# Shaping a nanobody against the toxin RelE

A phenylalanine near the start of the RelE chain sits on a strand whose backbone is open to hydrogen bonding with a partner. That strand and the neighbouring helices form our site on this addiction module toxin from Bacillota, and the binder is a nanobody. All structures and outcomes here are computed predictions, with no experiment behind them.

Target: MNKITFESYKRKNGHDEFIEWIQKLPKKDSAKLLRIIKETEVNGMLVAQRLKWVKKIDTNLYELRSKVGSNIQRAIYFHVVNGRYVITHGFTKKNAKTPLHEIEHAKEIRKEWYNHEN

Starting nanobody: QVQLQESGGGLVQAGGSLRLSCTVSGRTFSGLLMGWFRQAAGKGREFVAAMNLLDGSTYHTDSVKGRFTISKDSAKNTMYLQMNSLKPEDTAVYYCAHHKSLVGDPYDPDNYNWGQGTQVTVSS

In silico complex, binder last:
């Protein structure tokens, strides 16, 4: 079994969009999202899907899902290899569907990540 | 890939103090846990201390609690281990460690990136 790990994308200039965003969240919201990420790593993707912690949103794009009261947080991630996953960014959800601009932003970050690997 | 460079090790008499430093560079991981492990001759790596870089929470193994303090200087991208009241049983190679995953178990040695290590020798 491959061990699941999440990392966040850090640009060459040191900018990590996910970390910067999560630092600005209310403490309860950031703690809950980080706990869901940890539990997904421990329990695996099948369990995370069953518990609705994760959902596929496009080809090789997924979202981690967290809620504290009416506060809804999402983190978009993609799969690299084996158990390795990369979070592109997070956002606060205002609509039932993930906005198209968030999906496009995640695709841009994924492309940028692959370009840096070559 | 994250790069870790330890310094500050050396020979010290029992009861003495040392301050270890770890400078972090690289861009491949943004894990929130950094810490220190140690390895005595002929033994496996043992957890010493760690810090959650987001909220500042710290973790220490029982044998160093109250004697060792982990801290960081974000401006210098450096993590420190202040070791006071050193004992001969603290003799080991000390490794700076950065957790591979964003959120991790501080105690699990199998999920860290490692530095080269710095020798700490405590004479009686």
């Amino acid at each position: 079994m491959n061990k699941i790990t999440f990392e966040s994308y850090k640009r060459k200039n040191g900018h990590d969009e996910f970390i910067e965003w999560i630092q600005k969240l209310p403490k309860k919201d950031s703690a809950k999202l980080l706990r869901i990420i940890k539990e997904t790593e421990v329990n695996g993707m099948l369990v995370a899907q069953r518990l609705k912690w994760v959902k596929k949103i496009d080809t090789n794009l997924y979202e981690l899902r967290s809620k504290v009261g009416s506060n809804i947080q999402r983190a978009i991630y993609f799969h690299v290899v084996n158990g390795r996953y990369v979070i592109t960014h997070g956002f606060t959800k205002k609509n039932a569907k993930t906005p198209l601009h968030e999906i496009e932003h995640a695709k841009e970050i994924r492309k940028e990540w692959y370009n840096h690997e070559n | 890939q994250v790069q870790l460079q330890e310094s500050g090790g050396g020979l010290v008499q029992a009861g003495g103090s040392l301050r270890l430093s770890c400078t972090v560079s690289g861009r491949t991981f943004s894990g929130l846990l950094m810490g220190w492990f140690r390895q005595a001759a002929g033994k496996g790596r043992e957890f010493v201390a760690a810090m959650n870089l987001l909220d500042g929470s710290t973790y220490h193994t029982d044998s160093v609690k109250g004697r060792f303090t982990i801290s960081k200087d974000s401006a210098k991208n450096t993590m420190y281990l202040q070791m006071n009241s050193l004992k001969p049983e603290d003799t080991a190679v000390y490794y700076c460690a950065h957790h591979k995953s964003l959120v991790g178990d501080p105690y699990d040695p199998d999920n860290y990136n490692w530095g080269q290590g710095t020798q700490v020798t405590v004479s009686s």

Numbering runs sequentially along each chain, without an antibody scheme, and swaps always refer to the binder. At the start, binder L102 in CDR3 pairs backbone to backbone with that phenylalanine, target F6. Binder L32, L54 and V103 lie against the helices, which present target I19, I22, L34 and I37.

## 1. F29R+S101G

Binder F29 in CDR1 only grazes target E7, and S101 in CDR3 rests on target T5. Engineered into the starting design, the pair tightens predicted binding, and this becomes the running best.

R29 forms a salt bridge with target E7, despite the like charge of target R84 nearby. G101 makes little contact, but binder L102 and V103 gain backbone hydrogen bonds to target E41. Charge pairing and a more pliable loop could both contribute.

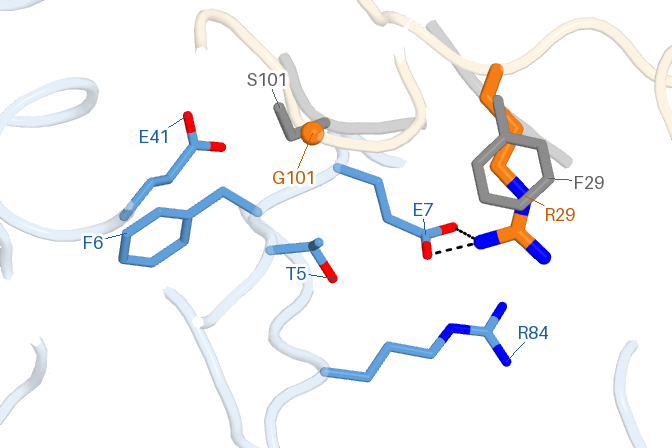
F29R and S101G beside target T5, F6, E7, E41 and R84, with old side chains gray, new ones orange and target residues blue. These views use one predicted model apiece and draw its polar contacts as dashes; some don't hold up in repeat predictions, and the text doesn't count them.

## 2. D105Y

Binder D105 in CDR3 has no lasting contact with the target. The predicted outcome of D105Y is essentially no change, so the running best stays.

The tyrosine lies against target K38 and V42 and hydrogen bonds to target E39. Added contact evidently need not improve a design.

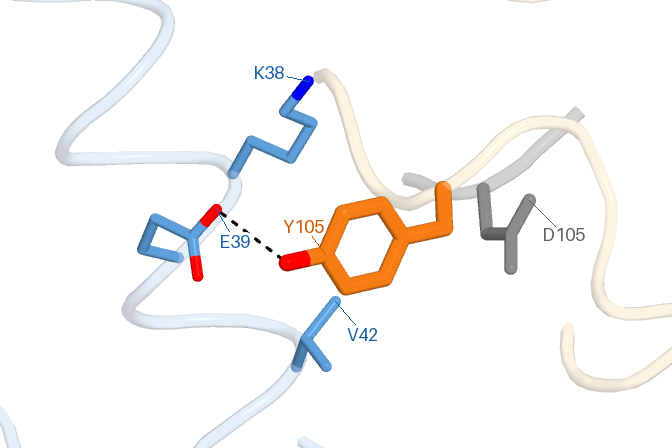
D105Y with target K38, E39 and V42.

## 3. G31T+V103F+D105Y

Binder G31 and D105 make no stable contact, while V103 sits against target L34, I37 and K38 and bonds to target E41 through its backbone. When you put in these swaps, predicted affinity rises, and all three are carried forward.

T31 stays off the target, and F103 and Y105 touch it only lightly. Binder S30 trades its hydrogen bonds to target S8 for one to target D16 and leans on target I19. The loops may have resettled, but the contacts credit no single swap.

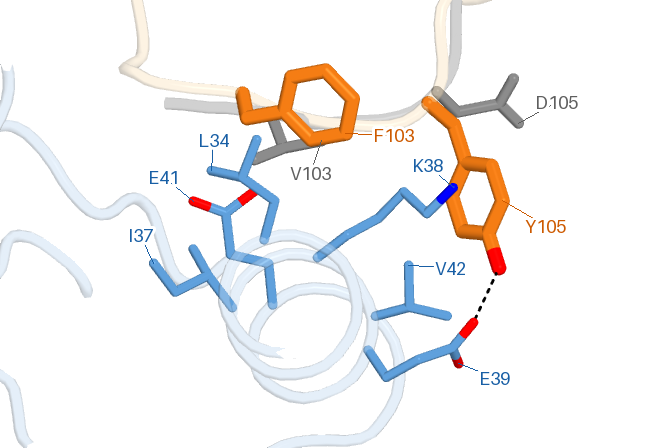
V103F and D105Y with target L34, I37, K38, E39, E41 and V42.

## 4. S30V

Binder S30 in CDR1 hydrogen bonds to target D16 and touches target I19. Engineered into the running best, S30V sharply loosens predicted binding.

The complex no longer settles into a reliable pose. Valine removes the hydroxyl and adds a branch next to the backbone, and either might disturb this loop.

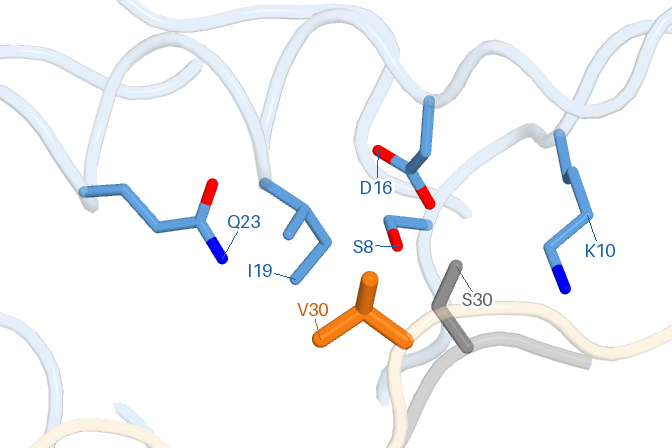
S30V laid onto the earlier design's pose, near target S8, K10, D16, I19 and Q23.

## 5. L54M+G101H+Y105N

Binder L54 in CDR2 rests on target I22 and Q23, G101 is out of steady contact, and Y105 brushes target K38. The modelled outcome for target engagement is a loss.

M54 shifts to target S30 and L34, while H101 and N105 find no partner. Leaving leucine's original seat may cost something, though the other swaps could be responsible.

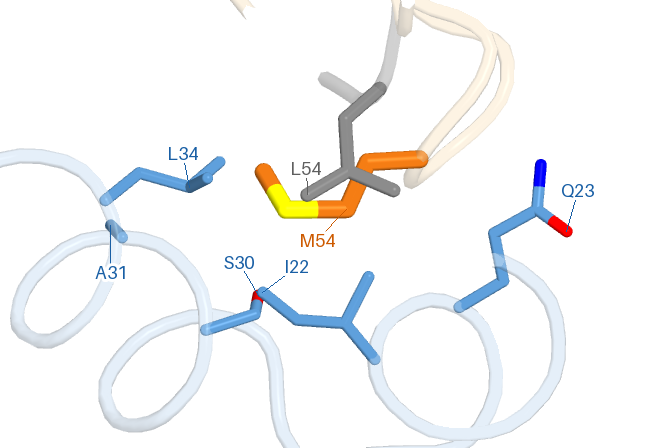
L54M with target I22, Q23, S30, A31 and L34.

## 6. R29Y+L32E

Binder R29 pairs with target E7, and L32 in CDR1 lies on target I19 and L34. With these swaps, predicted affinity falls steeply.

No dependable pose emerges. Tyrosine cannot make the salt bridge, and glutamate brings a charge to a hydrophobic patch, so both are plausible causes.

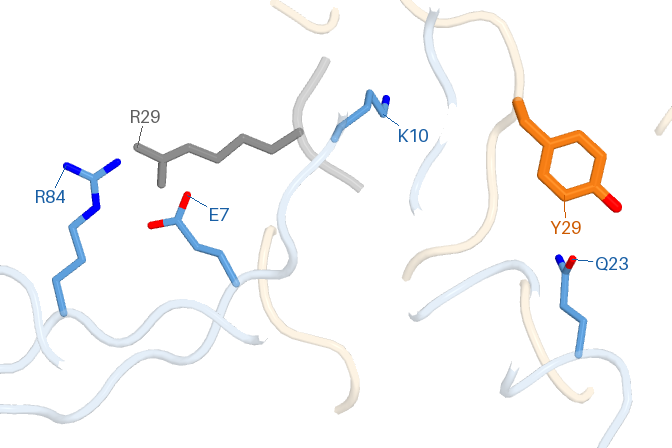
R29Y laid onto the earlier design's pose, near target E7, K10, Q23 and R84.

## 7. T28F+N111S

Binder T28 in CDR1 hydrogen bonds to target K10 through both backbone and side chain, and N111 in CDR3 grazes target K3. Together the swaps tighten modelled binding, giving a new running best.

F28 keeps only the backbone bond, and S111 has no steady partner. The threonine hydroxyl seems dispensable, but the contacts do not explain the gain.

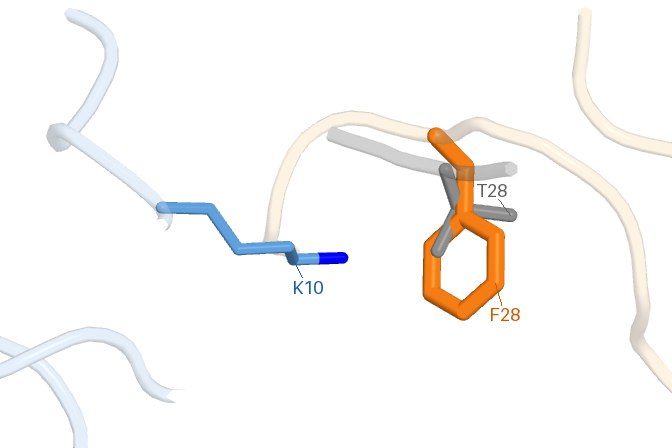
T28F beside target K10.

## 8. H99P

Binder H99, near the base of CDR3, makes no persistent target contact. The predicted outcome of H99P is an improvement, and the proline joins the running best.

P99 also stays clear of the target. Further along the loop, F103 gains contact with target I37 and Y105 hydrogen bonds to target E41, while binder L32 leaves target I19. Proline restricts the backbone, so it probably helps hold CDR3 in a shape that suits the helix.

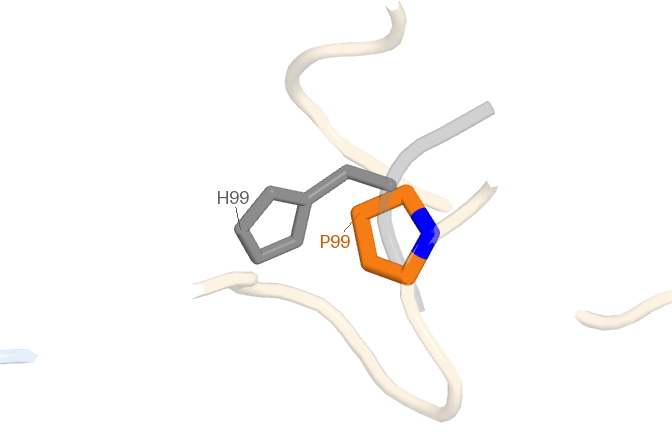
H99P, with no target residue close enough to be drawn.

## 9. L32R+F103Y+D110E

Binder L32 touches target L34, F103 covers target L34, I37 and K38, and D110 in CDR3 forms a salt bridge with target K3. Put these swaps in and computed affinity drops sharply.

The binder has no convincing placement. A charge at position 32 again accompanies a lost pose, suggesting that the patch prefers hydrocarbon, although the added hydroxyl or the longer acid could also interfere.

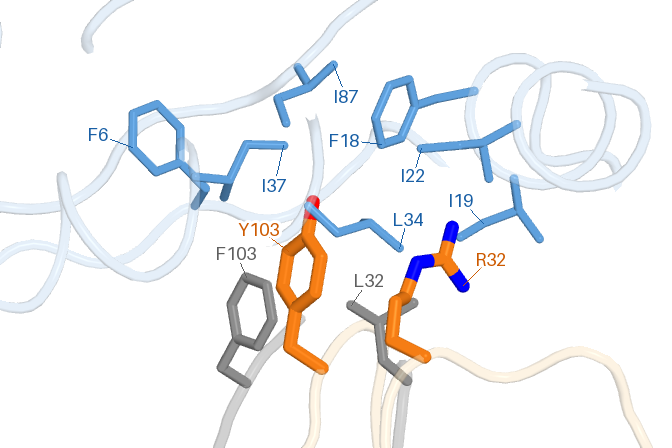
L32R and F103Y with target F6, F18, I19, I22, L34, I37 and I87.

## 10. R29Q+S30K+G101S

Binder R29 holds target E7, S30 meets target D16 and I19, and G101 skims target T5 and F6. Built into the running best, the swaps greatly loosen predicted binding.

The pose becomes uncertain. A lysine near target D16 looks attractive on paper, but it arrives with the loss of the charge at 29 and of glycine's flexibility at 101, and these effects cannot be separated.

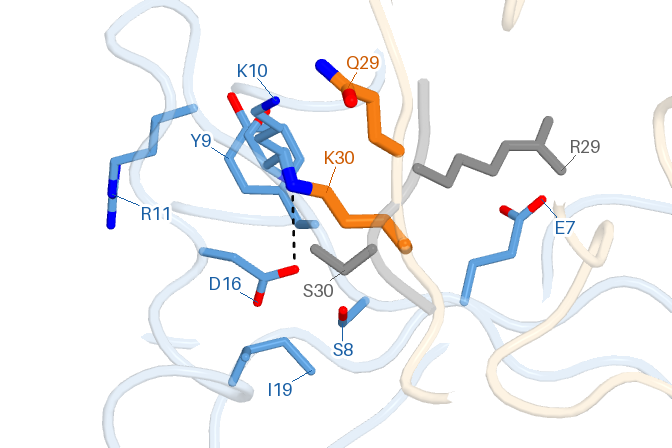
R29Q and S30K with target E7, S8, K10, D16 and I19.

## 11. R29K+Y105D

Binder R29 bridges to target E7, while Y105 now lies on target K38 and V42 and bonds to target E41. The computed outcome is a loss of engagement.

K29 keeps the salt bridge, and D105 leaves the helix to pair with target K3. Tyrosine made no difference in design 2, but it may matter more in the present loop. Lysine could also be a poorer fit than arginine.

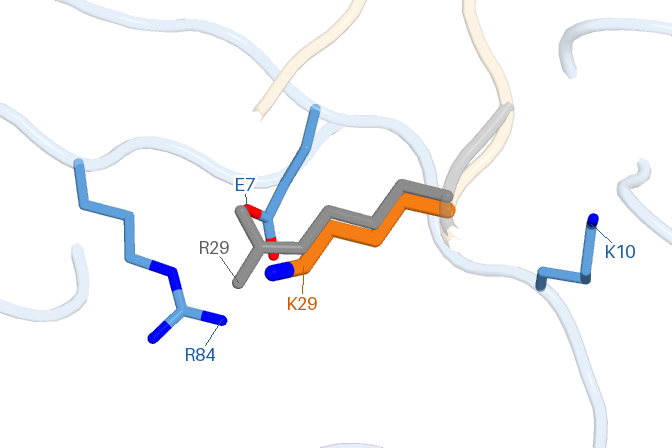
R29K with target E7, K10 and R84.

## 12. F103T

Binder F103 spans target L34, I37 and K38. When you put F103T in, predicted affinity falls a long way.

T103 hydrogen bonds to target E41 but gives up that packing, and new contacts from neighbouring binder residues do not compensate. The similarly sized valine once packed here, so the lesson is probably about hydrophobic coverage more than bulk alone.

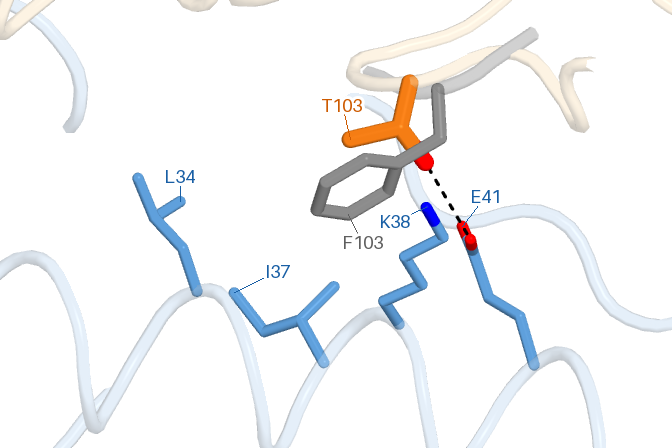
F103T with target L34, I37, K38 and E41.

## 13. R29F+D55S

Binder R29 pairs with target E7, and D55 in CDR2 brushes target K27. Engineered into the running best, these swaps loosen modelled binding.

F29 still touches target E7 but cannot form a salt bridge, S55 loses contact, and binder F28 drops its backbone bond to target K10. Read alongside design 1, this supports a positive charge at 29, though neither design isolates it.

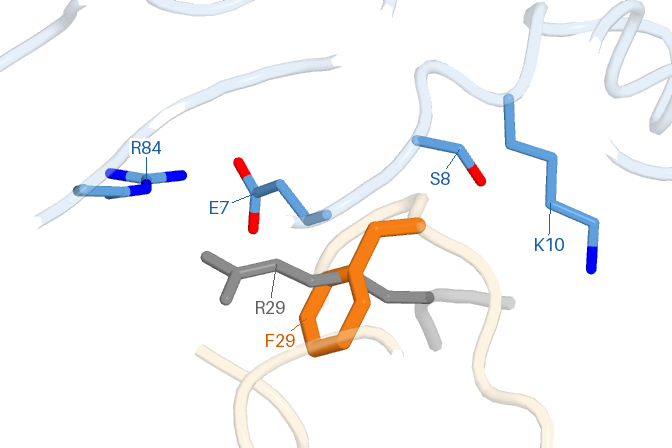
R29F with target E7, S8, K10 and R84.

## 14. S30T+L102N+F103Y

Binder S30 bonds to target D16, L102 both pairs with and leans on target F6, and F103 covers target L34, I37 and K38. The predicted outcome is a large loss.

No trustworthy pose remains. Asparagine and tyrosine bring polar groups to hydrophobic contacts, and threonine branches like the earlier valine at 30. Any of them could be at fault.

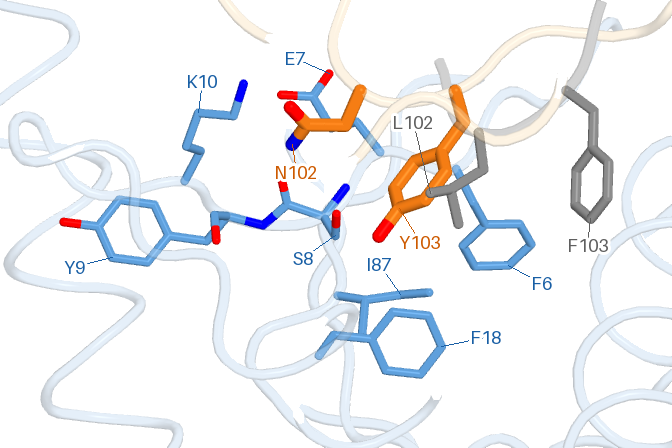
L102N and F103Y laid onto the earlier design's pose, near target F6, E7, S8, F18 and I87.

## 15. F28A+L54R+S111F

Binder F28 makes its backbone bond to target K10, L54 touches target Q23, and S111 grazes target K3. With these swaps in, modelled affinity falls heavily.

A28 keeps the backbone bond, R54 moves to target S30 and L34, and F111 leans on target K3. Binder Y105 loses its hold on target K38, E41 and V42, so the new contacts may come at the price of a displaced CDR3.

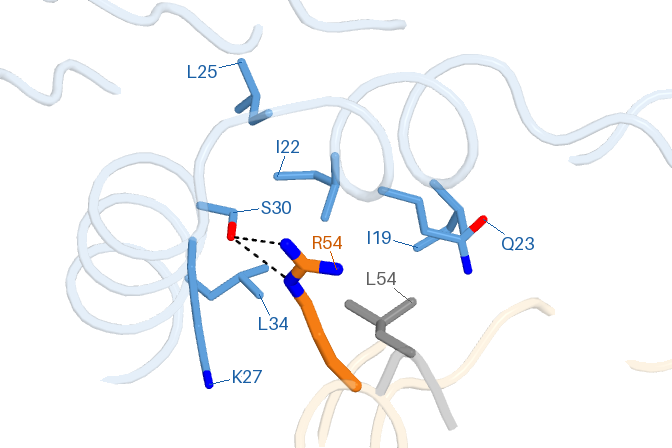
L54R with target I19, I22, Q23, K27, S30 and L34.

## 16. L102I+D108K

Binder L102 pairs with target F6, and D108 in CDR3 forms a salt bridge with target K3. Added to the running best, the swaps markedly loosen predicted binding.

I102 keeps the backbone pairing and spreads onto target E7, S8 and F18. K108 loses the salt bridge, and binder F28 lets go of target K10. Reversing the charge near target K3 is the likelier cause, but isoleucine is not cleared.

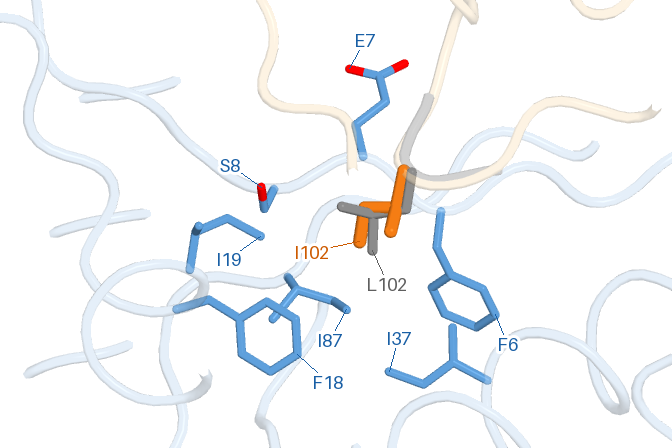
L102I with target F6, E7, S8, F18, I19, I37 and I87.

## 17. L32M+L54S+Y105N

Binder L32 touches target L34, L54 touches target Q23, and Y105 engages target K38, E41 and V42. The computed outcome for engagement is a severe loss.

The binder cannot be placed with confidence. Methionine is a mild change, but serine and asparagine remove packing surface from separate loops, which together may be too much.

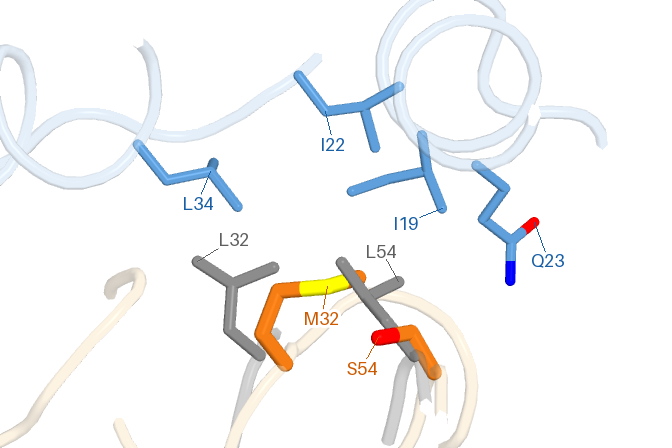
L32M and L54S laid onto the earlier design's pose, near target I19, I22, Q23 and L34.

## 18. F28L+S30F

Binder F28 bonds to target K10 through its backbone, and S30 contacts target D16 and I19. When you put in this pair, predicted affinity roughly holds, and the running best stays.

L28 only skims target K10, and F30 rests on target I19 without the hydrogen bond. Binder R29 gains a salt bridge to target E117, while binder L32 leaves target L34. The serine hydroxyl is therefore not essential in this setting, and branching next to the backbone may better explain the trouble with valine.

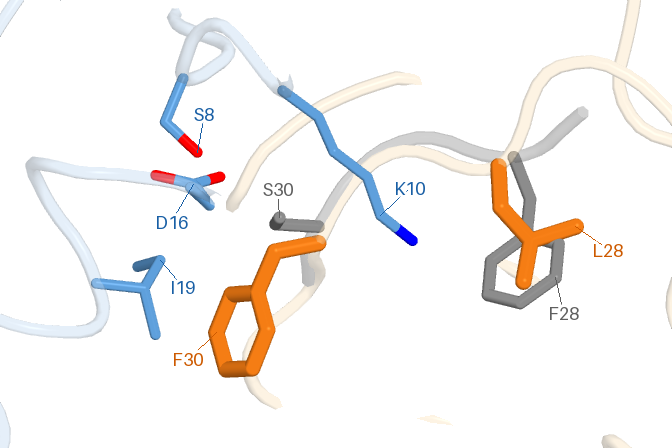
F28L and S30F with target S8, K10, D16 and I19.

## The resulting nanobody

The best overall is design 8, which carries T28F+F29R+G31T+H99P+S101G+V103F+D105Y+N111S. It is predicted to bind far better than the start, with a confidently modelled interface.

Final sequence: QVQLQESGGGLVQAGGSLRLSCTVSGRFRSTLLMGWFRQAAGKGREFVAAMNLLDGSTYHTDSVKGRFTISKDSAKNTMYLQMNSLKPEDTAVYYCAHPKGLFGYPYDPDSYNWGQGTQVTVSS

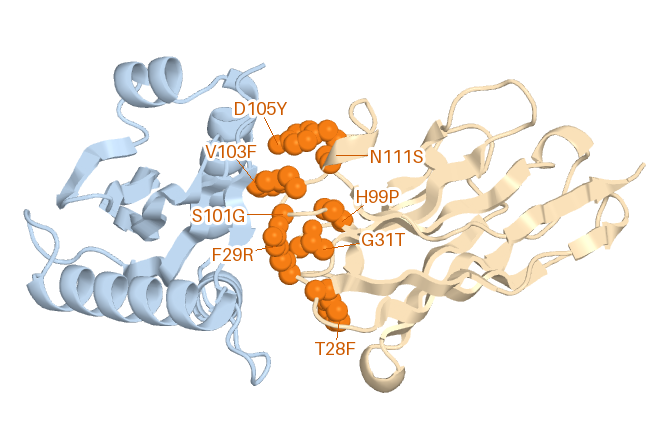
The whole final complex, with the target pale blue, the binder pale orange and side chains that differ from the start as orange spheres.

## What this target wants

The predictions favor a CDR3 that grips both strand and helix. Binder L102 pairs with the backbone of target F6, and a hydrophobic residue at 103, here phenylalanine, covers target L34, I37 and K38. Proline at 99 helps without touching the target. Binder Y105 beside target E41 and V42, and the acids at 108 and 110 facing target K3, look worth keeping, on less direct evidence.

In the other loops, the predictions favor arginine at 29 opposite target E7 and leucines at 32 and 54 against the helices. Serine suits position 30, though phenylalanine is tolerated alongside F28L, and position 28 contributes a backbone bond to target K10.

The clearest things to avoid are valine at 30 and threonine at 103, each a large predicted loss on its own. Charges at 32, polar residues at 54, 102 or 103, and lysine at 108 also appear disfavored, although that evidence comes mostly from combined swaps.